The target, a SPOR domain-containing protein from Rhodobacterales: MQDVDPDTIPAGTRLVQLGAYDSPDVAKQEWDRLAARFGDYLAGKSRVIQLAESGGRNFYRLRAMGFADINDSRRFCSALVAERAECIPVSAK

The starting design, a 63-residue minibinder with three helices: MEEEIKELEKKLEEILEELKKKGKDELVFAILGFFDAVKEIDDVADTLKWYINFFEYIRRKLQ

Folding the sequences together gives this model.
């Protein structure tokens, strides 16, 4: 598993958002839980943990990187959502 | 259009404060994360699917 600095990600990069949490430690724990549950899907993906702010509230995005195109990220999220996990295909800005 | 967006944002803040008072912090973060992420969805046809998936997620959390 390899962490990627969100500031280095080019605009337009295909990502998925796996959740949003109140600290990086919680986000890391959720990644480990998802990797144990969805190991084949998360193998070879990079973990991206990014501080975000909305409405004066700070939170941490948990994202995965390593998708070839939008269809790849959509298939990934469809598989997770089918198993009742949170997943949203997004494009880096 | 901008005035309507501001009104929707105000309503969202009221909902988030109500959830916070009820001790639903995990749901507050899930909602924040969703509305943050939806600004970055590329596919218009797919957007409705992800909204529906999120409403089902919220519905499960409220039961």
């Amino acid at each position: 598993m390899q962490d990627v600095d969100p500031d280095t990600i080019p605009a337009g990069t295909r990502l998925v958002q796996l959740g949003a949490y109140d600290s990086p430690d919680v986000a890391k724990q959720e990644w480990d839980r998802l990797a144990a549950r969805f190991g084949d899907y998360l193998a070879g993906k990079s973990r991206v943990i990014q501080l975000a702010e909305s409405g004066g509230r700070n939170f941490y995005r948990l994202r995965a990187m390593g998708f070839a195109d939008i269809n790849d990220s959509r298939r990934f999220c469809s598989a997770l959502v089918a198993e009742r996990a949170e997943c949203i295909p997004v494009s880096a800005k | 259009m901008e005035e309507e967006i501001k009104e929707l944002e105000k309503k969202l803040e009221e909902i988030l404060e109500e959830l916070k008072k009820k001790g639903k912090d995990e749901l507050v973060f899930a909602i924040l994360g969703f509305f943050d992420a939806v600004k970055e969805i590329d596919d218009v046809a797919d957007t409705l699917k992800w909204y529906i998936n999120f409403f089902e997620y919220i519905r499960r959390k409220l039961q």

The site spans the target's β-strands and a neighbouring helix. Target residues F59, V81, I88 and P89 offer nonpolar surface, Q17 offers hydrogen bonding, and R14, R57, R61, R63 and R74 supply positive charge. The binder meets them mainly with helix 2, helix 3 and the connecting loop.

All structures, and all judgments of whether an edit strengthens, weakens or preserves binding, are computed rather than measured. Each trial edits the parent sequence, the best binder so far.

## Trial 1: A37R

Under A37R, the interface is predicted to become weaker. In helix 2, A37 rests against target Q17 and I88. With arginine there, the binder cannot be placed reliably, probably because a long, charged side chain does not fit the space a methyl group occupied. The edit is dropped.

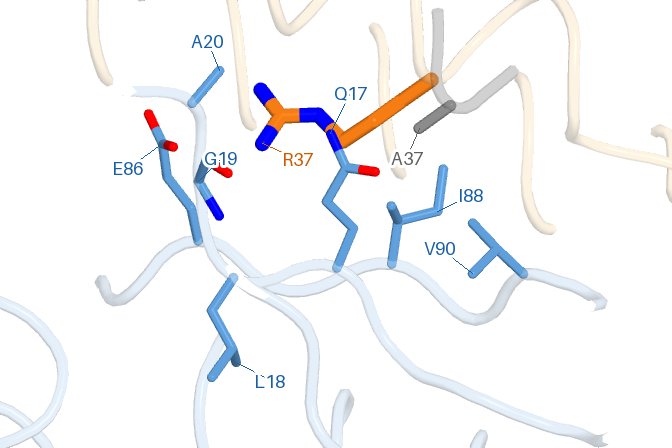
A37R near target Q17, E86 and I88, with the old side chain gray, the new one orange and target residues blue. In every panel, a dashed line is a polar contact in that particular model; the text counts only contacts that most of the models share.

## Trial 2: E40R and D42S

With E40R and D42S, predicted binding goes down. E40, in helix 2, forms salt bridges with target R61 and R63, while loop residue D42 pairs with target R14. The variant has no dependable modelled position. Losing both acids and facing arginines with another arginine is a likely cause, and neither edit is kept.

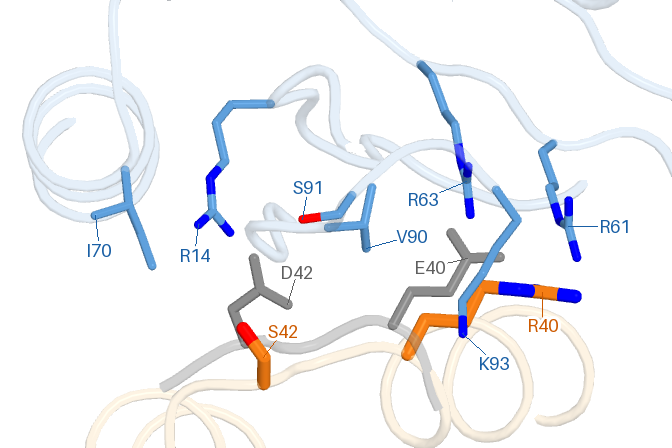
E40R and D42S among target R14, R61, R63 and S91.

## Trial 3: E26R

The E26R edit is predicted to be roughly neutral for binding. Neither side chain at this helix 2 position holds a lasting contact with the target, which may be why reversing the charge matters so little. The parent sequence stays as it is.

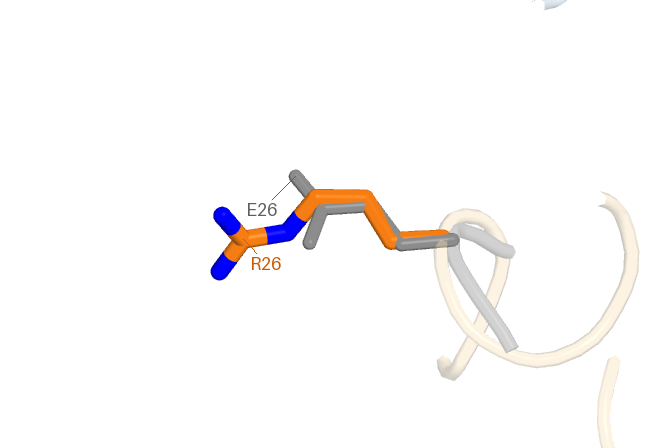
E26R, with no target residue near enough to draw.

## Trial 4: E13K and A37G

Under E13K and A37G, the interface is expected to become stronger. Helix 1 loses both the E13 salt bridge and the L16 packing against target R57. G37 only grazes target Q17, R63, I88 and V90, while binder W50 gains contact with target I88. Removing the methyl group may let helix 2 settle better against the strands, though this trial cannot separate the edits. Both enter the parent sequence.

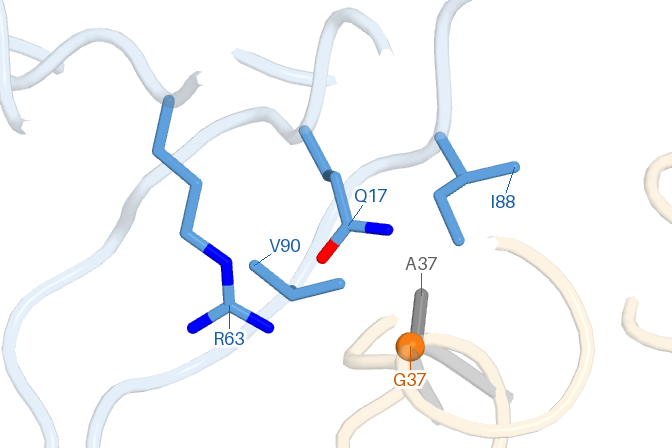
A37G beside target Q17, R63, I88 and V90.

## Trial 5: E26R and W50Y

Together, E26R and W50Y help predicted binding greatly. In helix 3, Y50 keeps tryptophan's contacts with target I88 and P89 but loses target C77, and binder D42 gains packing against target R14. R26 lies near target R33, a pairing of like charges with no obvious benefit. Since E26R alone is neutral in the starting design, a better fit of the smaller ring is the likelier explanation. Both edits are carried forward.

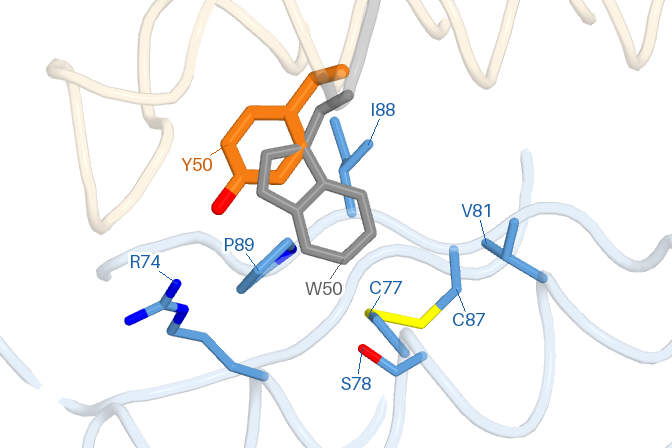
W50Y beside target C77, I88 and P89.

## Trial 6: F34V and K39W

With F34V and K39W, predicted binding falls sharply. In helix 2, F34 lies against target I88, whereas K39 only brushes target K93. No reliable complex emerges for the variant. Valine is shorter and less suited to a helix, so it may fail to replace the ring, but the bulky tryptophan could also interfere. Both edits are discarded.

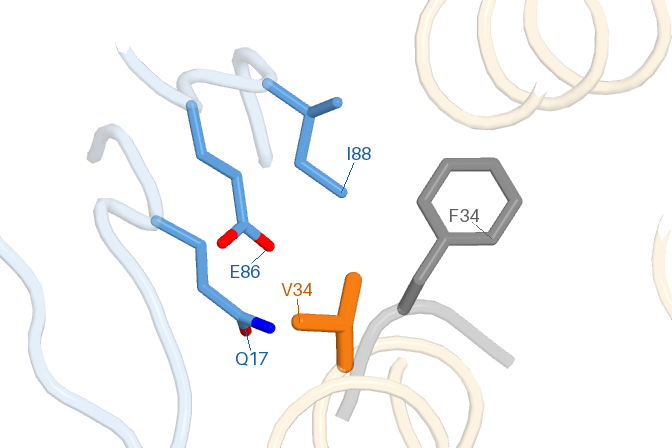
F34V overlaid on the parent sequence's pose, near target Q17, E86 and I88.

## Trial 7: R26N and V28A

Under R26N and V28A, the modelled interface becomes much weaker. These helix 2 edits remove a like charge near target R33 and a faint contact with target R57, which hardly explains the drop. Farther away, binder D42 loses its packing against target R14 and I70 and its backbone hydrogen bond to target P89, suggesting that the binder shifts. Neither edit is kept.

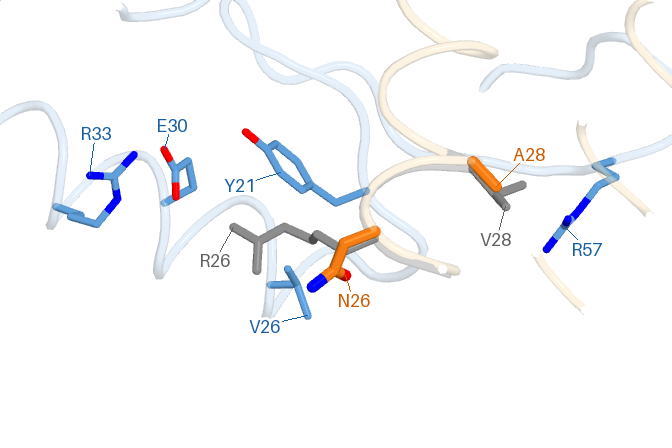
R26N and V28A with target Y21, E30, R33 and R57.

## Trial 8: F34M and Y50F

The F34M and Y50F edits badly hurt predicted binding. Both original rings touch target I88, and Y50 also meets target P89. The variant's placement is uncertain even though both replacements are hydrophobic. The rigid ring at 34, the hydroxyl at 50, or both may matter, and the parent sequence retains them.

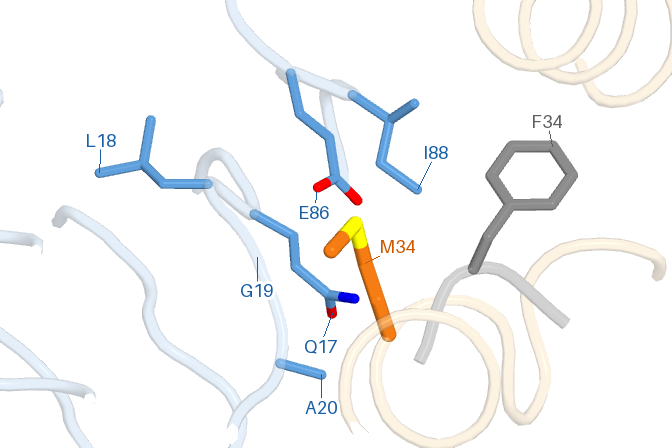
F34M overlaid on the parent sequence's pose, near target Q17, E86 and I88.

## Trial 9: K39I and R60S

With K39I and R60S, computed binding drops steeply. I39 loses lysine's light touch on target K93. In helix 3, R60 packs against target R84 despite their shared charge, and serine gives up that contact. Binder E40 also loses its backbone hydrogen bond to target S91. These losses may outweigh any relief from repulsion, and the edits are dropped.

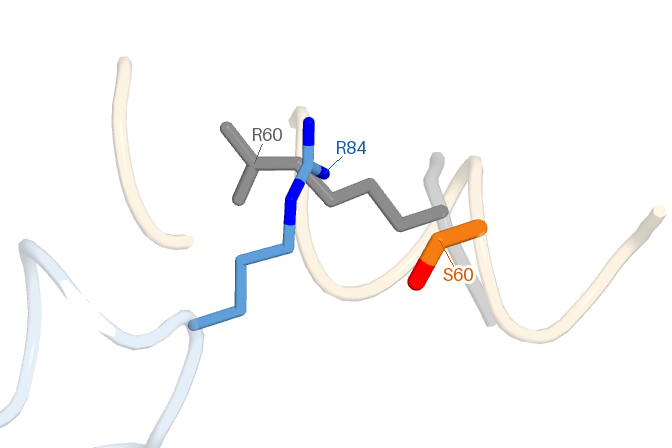
R60S beside target R84.

## Trial 10: G37A

Under G37A, the interface is predicted to become far weaker. Alanine regains its contacts with target Q17 and I88, but binder D42 loses its packing against target R14 and I70 and its backbone hydrogen bond to target P89. The methyl group seems to act as a wedge that unseats the loop. This single reversal supports a role for glycine in trial 4's gain, and G37 stays.

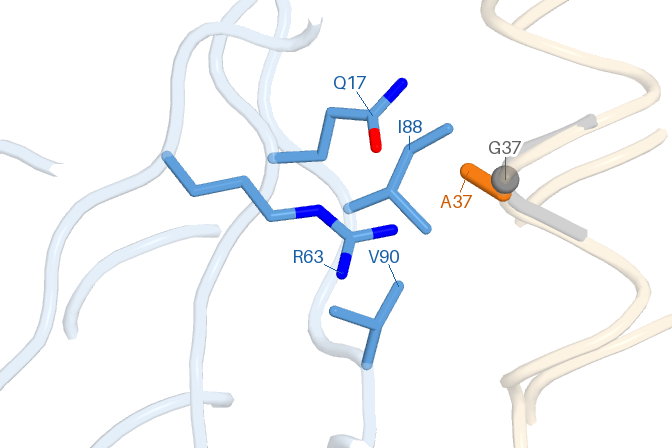
G37A beside target Q17, R63, I88 and V90.

## Trial 11: F34Y and D36S

The F34Y and D36S edits are predicted to hurt binding severely. In helix 2, D36 leans on target F59 and forms a salt bridge with target R61. The variant yields no trustworthy bound arrangement. Serine cannot supply the charge, and tyrosine may push a polar hydroxyl into the packing around target I88. Either could be responsible, and neither is kept.

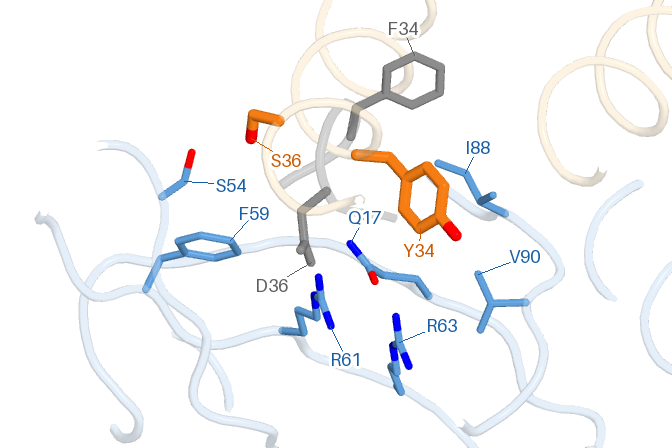
F34Y and D36S with target F59, R61 and I88.

## Trial 12: F34A and I41L

With F34A and I41L, expected binding goes down sharply. Alanine removes the ring that covers target I88, while leucine reshapes a loop residue that only skims target P89 and V90. The binder can no longer be positioned with confidence. The lost ring is the more plausible cause, though it is not tested alone. The parent sequence is unchanged.

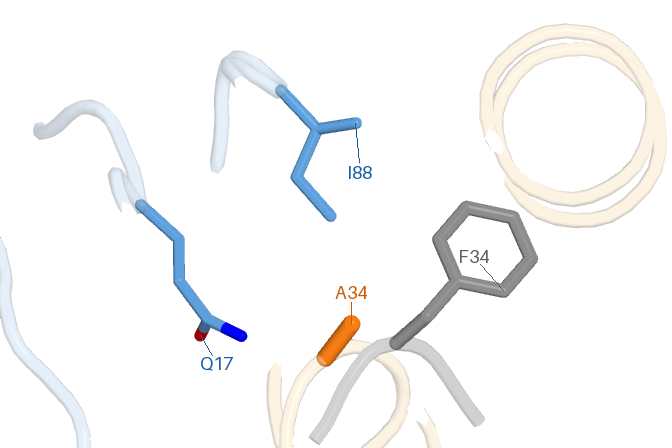
F34A overlaid on the parent sequence's pose, near target Q17 and I88.

## Trial 13: F29Y

Under F29Y, the computed interface becomes much weaker. F29, in helix 2, nestles among target Y21, D22, R57 and F59. Adding just a hydroxyl leaves the binder without a reliable placement, suggesting that this spot lacks either room or a well-placed hydrogen-bond partner for it. F29 stays.

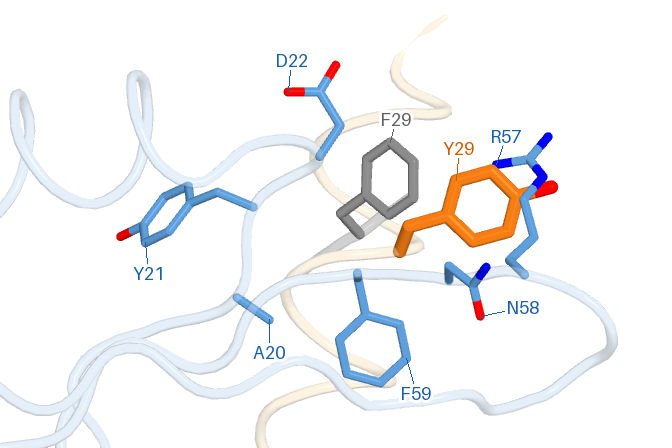
F29Y overlaid on the parent sequence's pose, among target Y21, D22, R57 and F59.

## Trial 14: R26N and G33L

The R26N and G33L edits hurt predicted binding greatly. The backbone of G33 hydrogen-bonds to target Q17, so helix 2 runs close to the target here. No convincing complex is found for the variant, perhaps because leucine blocks that approach. R26N, also present in trial 7, may contribute. Both edits are discarded.

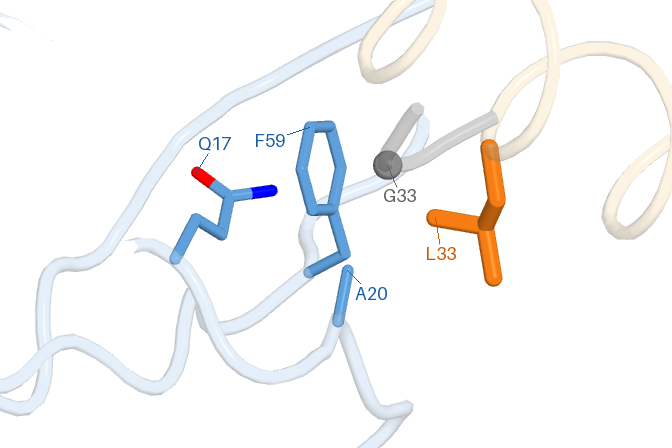
G33L beside target Q17, A20 and F59.

## Trial 15: N53I

With N53I, predicted binding rises sharply. Both side chains at this helix 3 position touch target V81, but isoleucine offers the valine a nonpolar partner in place of a polar amide, which probably explains the gain. Binder Y50 also picks up target C77, although binder F29 and D42 lose some packing. The edit joins the parent sequence.

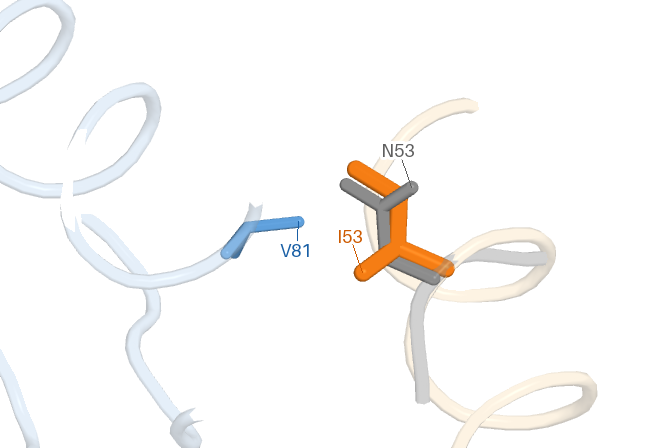
N53I beside target V81.

## Trial 16: Y50W and Y51F

Under Y50W and Y51F, the interface is expected to become far weaker. W50 keeps tyrosine's contacts with target C77, I88 and P89 but loses target C87. Its helix 3 neighbour at 51 has no persistent target contact in either form. The result fits a preference for tyrosine at 50, although Y51F could affect the binder's own fold. Neither edit is kept.

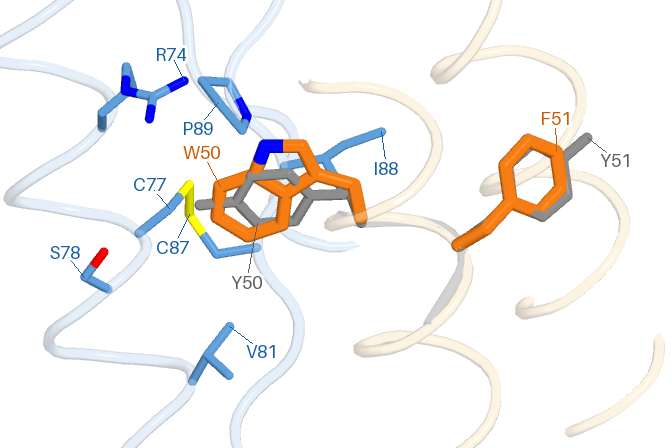
Y50W and Y51F with target C77, C87, I88 and P89.

## The final design

The best design comes from trial 15. It carries E13K, E26R, A37G, W50Y and N53I, and is predicted to bind far better than the starting design.

Its sequence: MEEEIKELEKKLKEILEELKKKGKDRLVFAILGFFDGVKEIDDVADTLKYYIIFFEYIRRKLQ

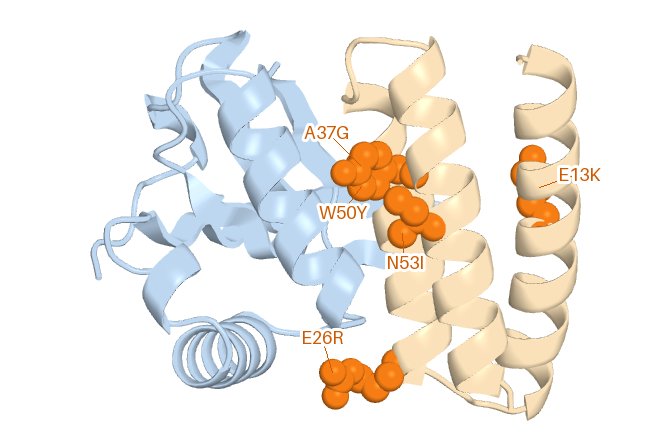
The whole final complex, with the target pale blue, the binder pale orange and side chains that differ from the start as orange spheres.

## What this target wants from a binder

The predictions favor a helix 2 that lies close against the target's strands. Glycine is preferred at 37, where even alanine is costly, and G33 probably benefits from being small as it bonds to target Q17. Around them, binder F29 and L32 cover target F59, and binder F34 covers target I88. Tyrosine is disfavored at 29. Every replacement tried at 34 also fares poorly, though always alongside another edit.

The favored designs meet the target's arginines with acids: binder D36 with target R61, E40 with target R61 and R63, D42 with target R14, and D46 with target R74. Variants that remove D36, or E40 and D42, lose predicted binding, while D46 is untested. The E13 salt bridge from helix 1 appears dispensable.

On helix 3, the predictions favor nonpolar isoleucine at 53 against target V81 and, less certainly, tyrosine at 50 over target C77, C87, I88 and P89. They argue against bulk where helix 2 meets the strands, against stripping the central acids, and against assuming that edge residues such as binder R26 and R60 can safely be replaced just because they sit near a like charge.